A binder for this site on a bacterial HTH arsR-type domain-containing protein had to meet two kinds of chemistry at once. Valines, cysteines and a tryptophan offered nonpolar surface, while arginines, aspartates, serines and amides lay alongside them. Covering the first kind releases water favorably, but covering the second carries a cost unless the binder supplies suitable partners.

Target sequence: MNTDEYSSLFKCLSEPVRLRILFLLLDKGELCVCDIVDTLGLSQSVVSRHLAYLRNNSLLSTRRAGVWVYYKVIKVSPFIDKLLALFHQSGESSPSLQSDLKQFSTCANRDCS

Starting minibinder, 87 residues: SEEEANPELVLRGEAMFLMVLQRQQRRGSGPVEFARAGRDAARDILRLFRRKGLRDPEIIAGVVEAMGERVLEFLSPEEREEAAREL

Predicted complex (target, then binder):
């Protein structure tokens, strides 16, 4: 990775909402936009903007299964993969990130409204 | 504050559109309600593009076509015809 690529990565990681999105996806594998929005309790516009930012910077991709579209973290480079794995592991000690996982479990069997 | 580039803005519009369609699908909406929600979402997204200065007609046409195709993927030919009569 060159210095511009490192800078872009760290910019992606410098936003709390984007860290919460990444943590959910690292823990759950892949999620649709409704599940991410419902879990985080933020506005649809805010979550959509940050998903677009992460996708435009090649940290997220989408997978299509019929009519459903799922977001997931992509494998980019050994450095990025190891950094995100460490973030996921460290997040076990984060009350706020664990609260998001608890909220996801509460939302998992609800319809979006 | 971060500025939003055109490719990022297009991806944001896609995420907003998917949210609307997935919500309608999970609610079990009928074809007219589904198509109306898609039309209203497309209008809101195009208004956002105009506010943010996205003016490229080829990009806009491509986004409109993609949104239309996604709505049609959920509807049978009969459902498409029913929605068209009501809208």
């Amino acid at each position: 990775m060159n210095t511009d690529e490192y800078s872009s990565l760290f910019k992606c990681l410098s936003e709390p909402v984007r860290l919460r999105i990444l943590f959910l996806l690292l823990d759950k594998g892949e999620l649709c936009v409704c599940d991410i929005v419902d879990t985080l309790g933020l506005s649809q516009s805010v979550v959509s903007r940050h998903l677009a930012y992460l996708r435009n910077n090649s940290l997220l991709s989408t997978r299509r299964a019929g009519v459903w579209v799922y977001y997931k973290v992509i494998k980019v480079s050994p450095f990025i993969d190891k950094l995100l794995a460490l973030f996921h592991q460290s997040g076990e000690s984060s009350p706020s990130l664990q609260s998001d996982l608890k909220q996801f479990s509460t939302c998992a069997n609800r319809d979006c409204s | 504050s971060e500025e939003e580039a055109n490719p990022e803005l297009v991806l944001r519009g896609e995420a907003m559109f998917l949210m609307v369609l997935q919500r309608q699908q999970r609610r079990g909406s009928g074809p007219v309600e589904f198509a109306r929600a898609g039309r209203d979402a497309a209008r809101d997204i195009l208004r956002l593009f105009r506010r943010k200065g996205l003016r490229d007609p080829e990009i806009i046409a491509g986004v409109v076509e993609a949104m239309g195709e996604r709505v049609l993927e959920f509807l049978s030919p009969e459902e498409r015809e029913e929605a068209a009569r009501e809208l």

The binder's first helix supplied most of the starting interface, with help from its third. All structures and binding effects here were computed, not measured, and may be mistaken. Each design was made from, and compared with, the best so far, called the reference, and mutations were carried forward only where stated. Residues belong to the binder unless identified as the target's.

## Design 1: position 7

Mutating P to R at position 7 gave a large predicted loss. P7, in the first helix, had only grazed target N56. With arginine there, the binder could not be placed reliably, and so slight an original contact did not explain the loss.

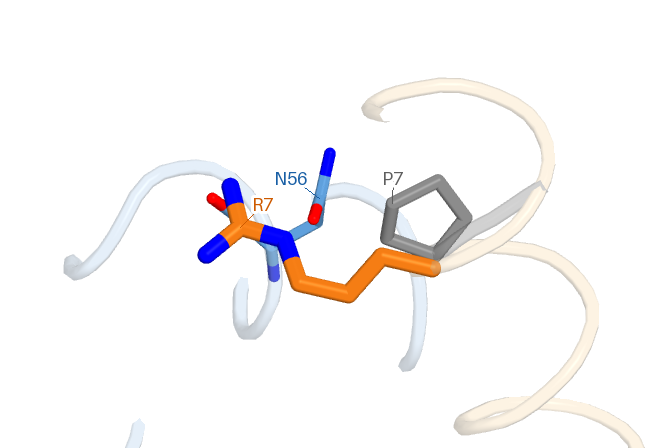
P to R at position 7 is laid onto the reference pose near target N56, with the old side chain gray, the new one orange and target residues blue. Dashes in these pictures mark polar contacts in a single prediction; the text follows the consensus of the predictions, so the two can differ.

## Design 2: position 73

With E to P at position 73, the design ranked far worse. E73 had formed a salt bridge from the third helix to target R64, and the variant had no dependable pose. Proline removes both the charge and a backbone hydrogen bond donor, so the lost ion pair or a disturbed helix could have been responsible.

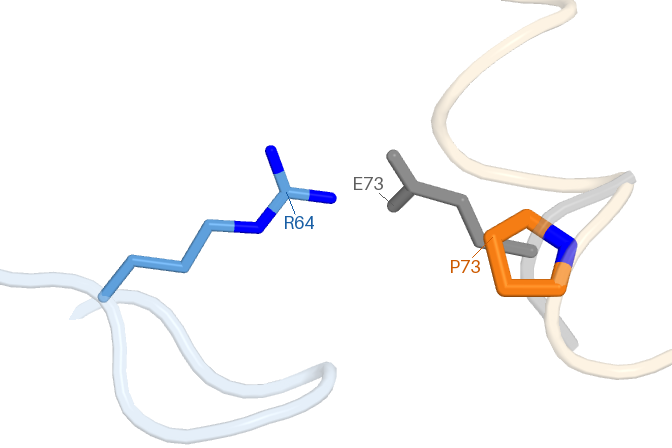
E to P at position 73 is overlaid on the reference pose beside target R64.

## Design 3: position 11

L to V at position 11 made the design much less likely to bind, by the model. L11 had rested against target A52, R55 and N56, whereas the variant's placement was uncertain. Valine is shorter and branches next to the backbone, so it may have reached this patch poorly or weakened the helix.

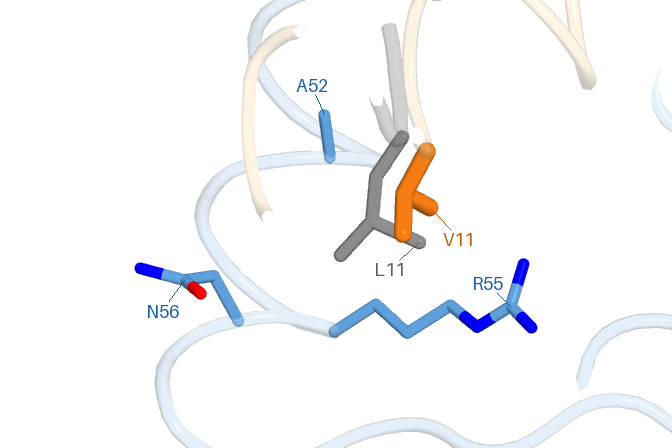
L to V at position 11 is laid onto the reference pose with target A52, R55 and N56.

## Design 4: position 23

R to E at position 23 was expected to reduce affinity sharply. R23 had touched C112 and S113 at the end of the target chain and hydrogen bonded to the latter's backbone. No reliable complex emerged. Glutamate cannot donate such a bond, and the target's acidic tail may also have repelled it.

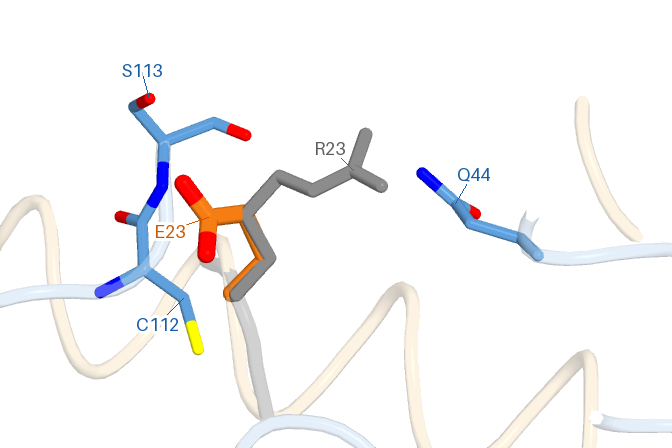
R to E at position 23 is overlaid on the reference pose near target Q44, C112 and S113.

## Design 5: position 19

M to Y at position 19 brought a large predicted gain. Y19 lay against the same target residues as methionine had: V33, C34, V37 and Q44. A broad, rigid ring probably covered this mostly nonpolar patch better than a flexible chain. Although R23 lost its hydrogen bond and packing with target S113, this design became the reference.

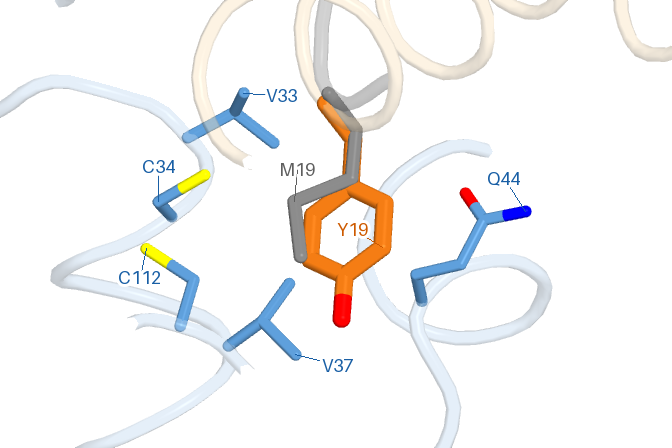
M to Y at position 19 is shown among target V33, C34, V37, Q44 and C112.

## Design 6: positions 22 and 73

Combining Q to Y at position 22 with E to T at position 73 greatly reduced predicted binding. Q22 had lain against target W68, and E73 had paired with target R64. The variant's binding mode was uncertain. Crowding by tyrosine and loss of the salt bridge were both plausible causes, but they could not be separated.

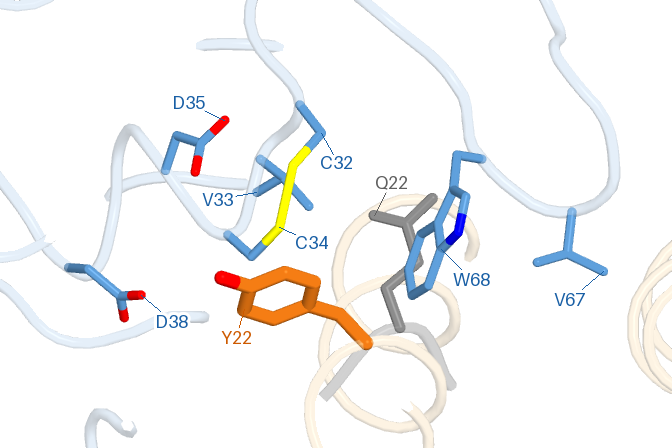
Q to Y at position 22 is shown with target residues including C34, D35, V67 and W68.

## Design 7: position 19

Y to F at position 19 left predicted binding essentially unchanged. Phenylalanine kept the contacts with target V33, C34, V37 and Q44, which suggested that the ring mattered here and the hydroxyl added little. The reference kept Y19.

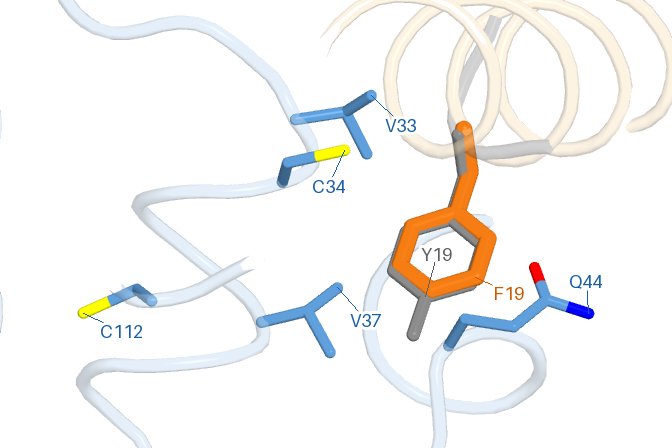
Y to F at position 19 is shown among target V33, C34, V37, Q44 and C112.

## Design 8: position 8

The design with E to N at position 8 ranked about level with the reference. E8 had spanned target A52, Y53 and N56, while the shorter N8 touched only the last of these, adding a hydrogen bond to it. Elsewhere, M16 met target Q44 and R26 left target W68. The gains and losses apparently balanced.

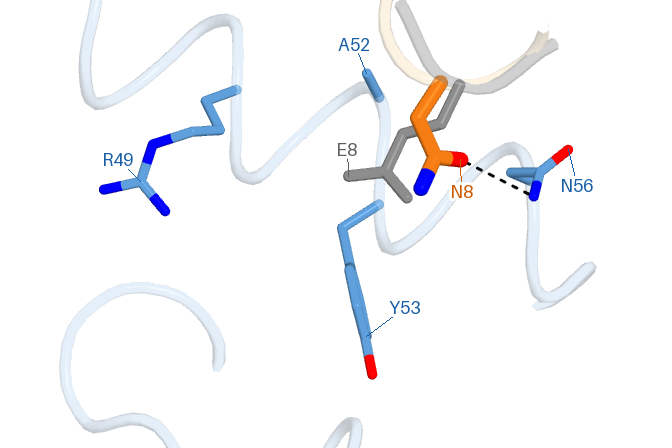
E to N at position 8 appears with target R49, A52, Y53 and N56.

## Design 9: position 16

M to Q at position 16 had little expected effect on affinity. M16 had only brushed target Q44 and S48, and Q16 settled against that serine. This position at the margin of the interface seemed to accept polar and nonpolar chains alike.

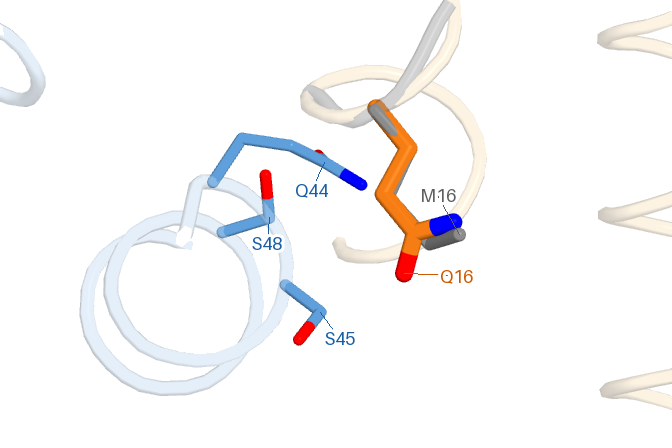
M to Q at position 16 appears beside target Q44, S45 and S48.

## Design 10: positions 22 and 27

Q to Y at position 22, together with R to D at position 27, produced a large predicted loss. In the reference, Q22 contacted target W68 and R27 contacted target S113, but the variant could not be positioned with confidence. Y22 was a suspect because design 6 shared it, yet it was never tried alone, and aspartate near the target's acidic tail could also have hurt.

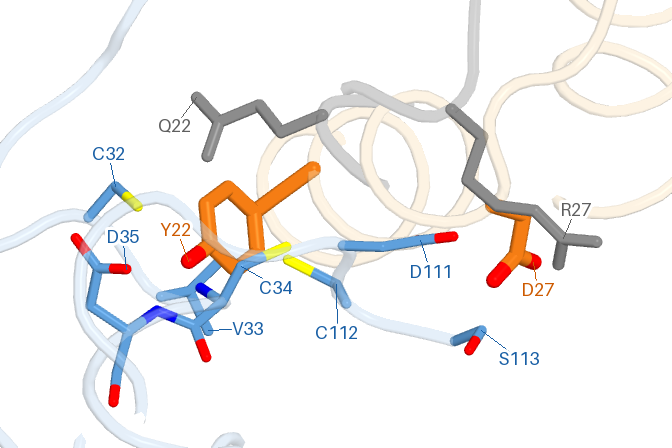
Q to Y at position 22 and R to D at position 27 are laid onto the reference pose near target residues including C34, D35, D111 and S113.

## Design 11: position 2

After E to F at position 2, the design was about as likely to bind, by the model. In the reference, E2 paired with target R18 and touched target Y53, whereas F2 found no lasting partner. E4 also left target R49, and R12 lost its hydrogen bond to target S45. These interactions seemed to be worth little, as is common for polar contacts exposed to water.

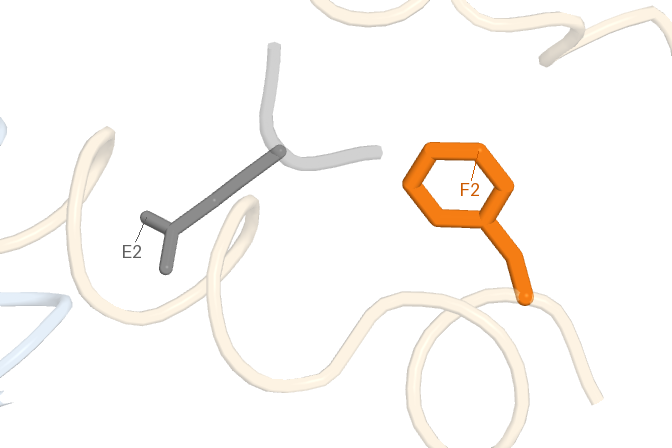
E to F at position 2 is shown with the old binder laid onto the new pose and no target residue close enough to draw.

## Design 12: position 14

E to P at position 14 was expected to reduce affinity. The salt bridge from E14 to target R55 disappeared, and the binder adopted a different pose, with P14 against target L83. Proline may have distorted the main binding helix, so the lost charge was not necessarily the whole cause.

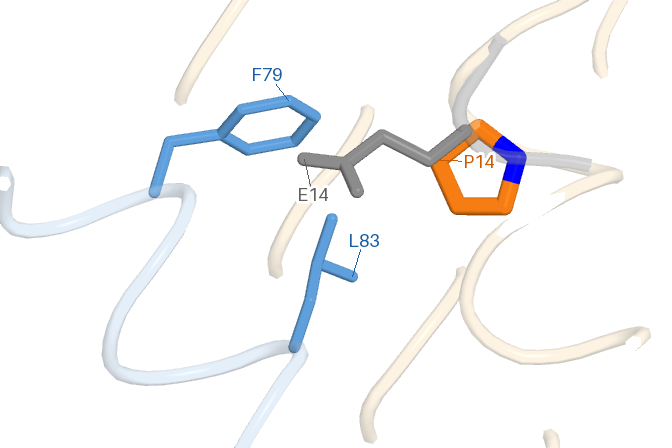
E to P at position 14 is shown near target F79 and L83, with the old binder laid onto the new pose.

## Design 13: position 11

Predicted binding was about the same with L to Y at position 11. Tyrosine covered target A52, R55 and N56, as leucine had. R26 traded its contact with target W68 for a salt bridge to target D38, while the links from E4 to target R49 and from R12 to target S45 lapsed. Set beside the valine result, this suggested that the position needed reach or an unbranched beta carbon, and tolerated extra bulk.

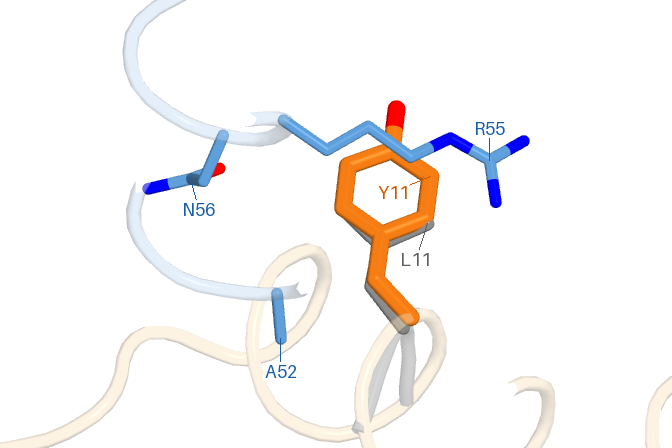
L to Y at position 11 appears against target A52, R55 and N56.

## Design 14: position 7

P to R at position 7, now in a binder carrying Y19, ranked better. Where proline had scarcely reached target N56, R7 lay against it and formed a hydrogen bond, and E4 gained a backbone hydrogen bond with the same residue. E2 lost its contacts with target R18 and Y53, and E4 left target R49.

The same mutation had been a large predicted loss in design 1. Possibly Y19 held the helix firmly enough for a polar contact near its beginning to become useful. This design became the reference.

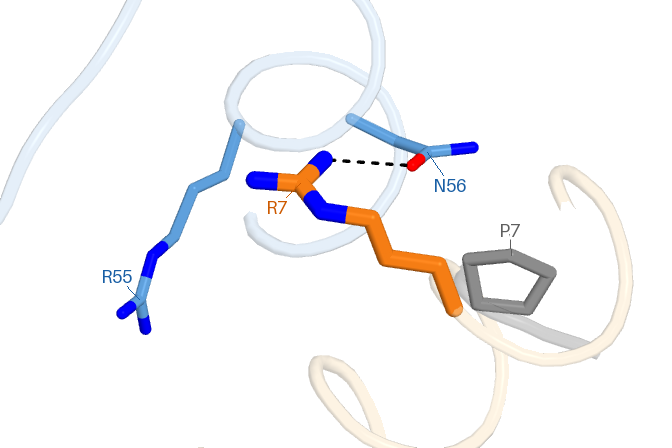
P to R at position 7 appears beside target R55 and N56.

## Design 15: position 74

F to H at position 74 caused a large predicted loss. F74 had reached from the third helix to target V67, but H74 made no persistent contact, and the binder shifted. A smaller, more polar ring was probably a poor partner for valine, whose side chain offers no hydrogen bond in exchange for displaced water.

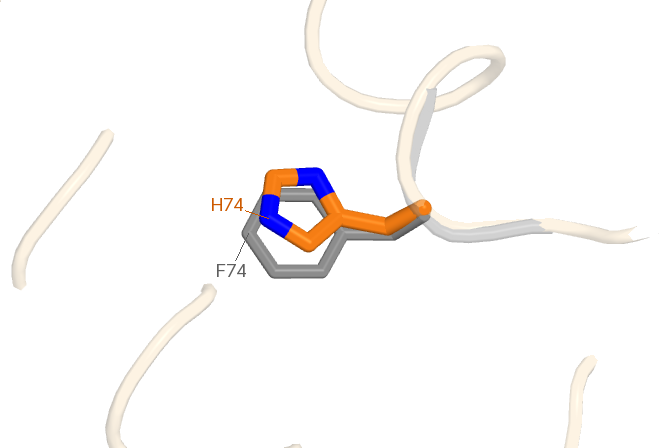
F to H at position 74 is shown with the old binder laid onto the new pose and no target residue within drawing range.

## Design 16: position 18

L to A at position 18 left the ranking about where it was. Alanine still touched target V69, as leucine had. Meanwhile, Q22 gained hydrogen bonds to the backbone of target V33 and C34, and R23 gained one to that of target C112. A closer approach may have compensated for the smaller nonpolar surface. The reference kept L18.

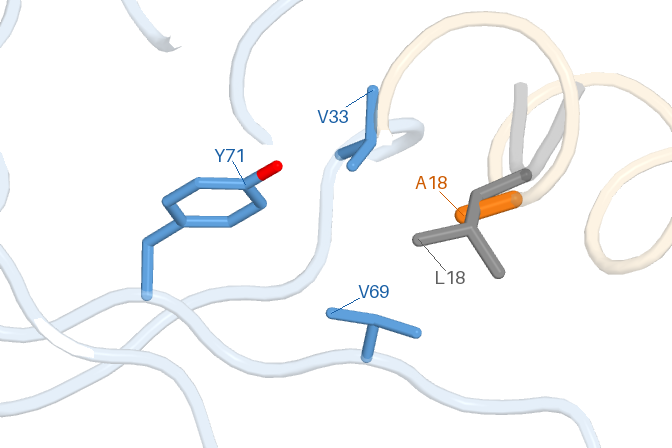
L to A at position 18 appears with target V33, V69 and Y71.

## Design 17: positions 18 and 74

Pairing L to A at position 18 with F to H at position 74 made binding far less likely, by the model. L18 and F74 had contacted target V69 and V67, respectively. Neither replacement held a stable contact, and the pose changed. Given the two single mutations, histidine was the likelier cause.

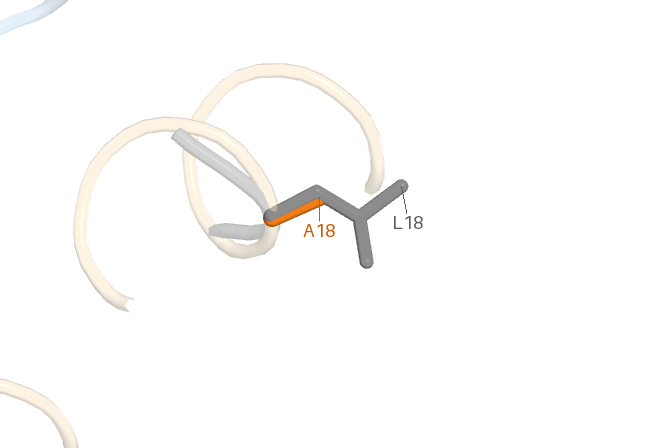
L to A at position 18 is shown with the old binder laid onto the new pose and no target residue near enough to include.

## Design 18: positions 18 and 25

L to A at position 18 with Q to V at position 25 was expected to enhance affinity. A18 preserved the contact with target V69, and V25 that with target W68. In addition, L21 met target V67, and Q22 hydrogen bonded to the backbone of target C34 and V67.

Because A18 alone had been neutral, the gain appeared to require V25, whose nonpolar side chain plausibly suited tryptophan better than an amide did. Whether it also required A18 was not tested. Both mutations entered the reference.

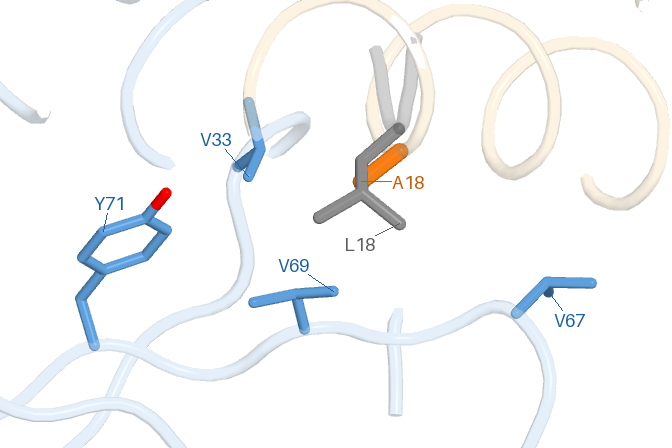
L to A at position 18 appears among target V33, V67, V69 and Y71.

## Design 19: position 12

R to Q at position 12 gave neither a clear predicted gain nor a loss. R12 had lain against target R49 despite their like charges. Q12 kept that contact without the repulsion and also touched target S48. Water may already have screened the two arginines, leaving little to relieve. The reference kept R12.

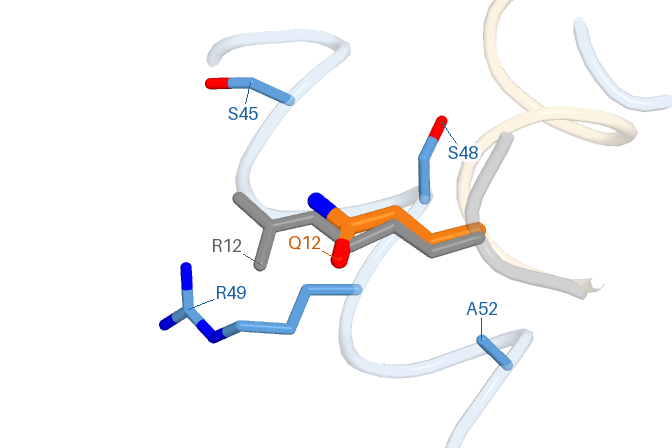
R to Q at position 12 appears with target S45, S48, R49 and A52.

## What the site favored

Design 18 was the best overall and ranked far better than the start. It carried P to R at position 7, L to A at position 18, M to Y at position 19 and Q to V at position 25.

Final sequence: SEEEANRELVLRGEAMFAYVLQRQVRRGSGPVEFARAGRDAARDILRLFRRKGLRDPEIIAGVVEAMGERVLEFLSPEEREEAAREL

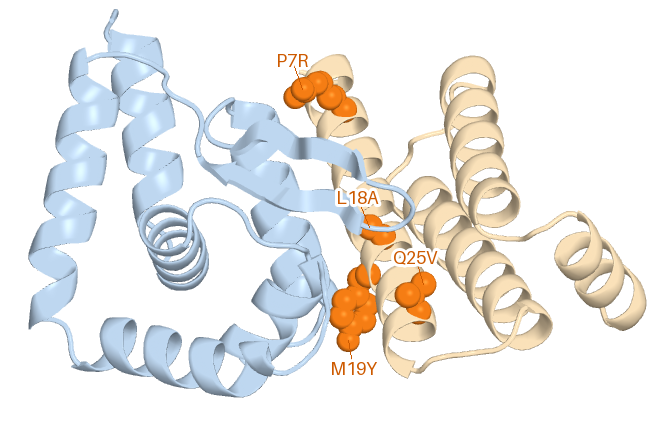
The whole final complex is shown with the target pale blue, the binder pale orange and the side chains that differ from the start as orange spheres.

The predictions favored a long helix seated by nonpolar contacts: tyrosine or phenylalanine at position 19 against target V33, C34 and V37, and leucine or tyrosine at position 11 against target A52, R55 and N56. Along the target's V67, W68 and V69, they favored A18 together with V25, supported by F74 from the third helix. Polar partners completed the modelled interface, with R7 at target N56 once Y19 was present, Q22 at the target backbone, E14 at target R55, and R26 at target D35 and D38. Positions 2, 8, 12 and 16 tolerated the substitutions tried.

The predictions disfavored proline at helical positions 14 and 73, valine at 11 and histidine at 74. They also disfavored glutamate at 23 in the starting binder, and both combinations containing tyrosine at 22. As position 7 showed, any such preference could depend on the rest of the interface.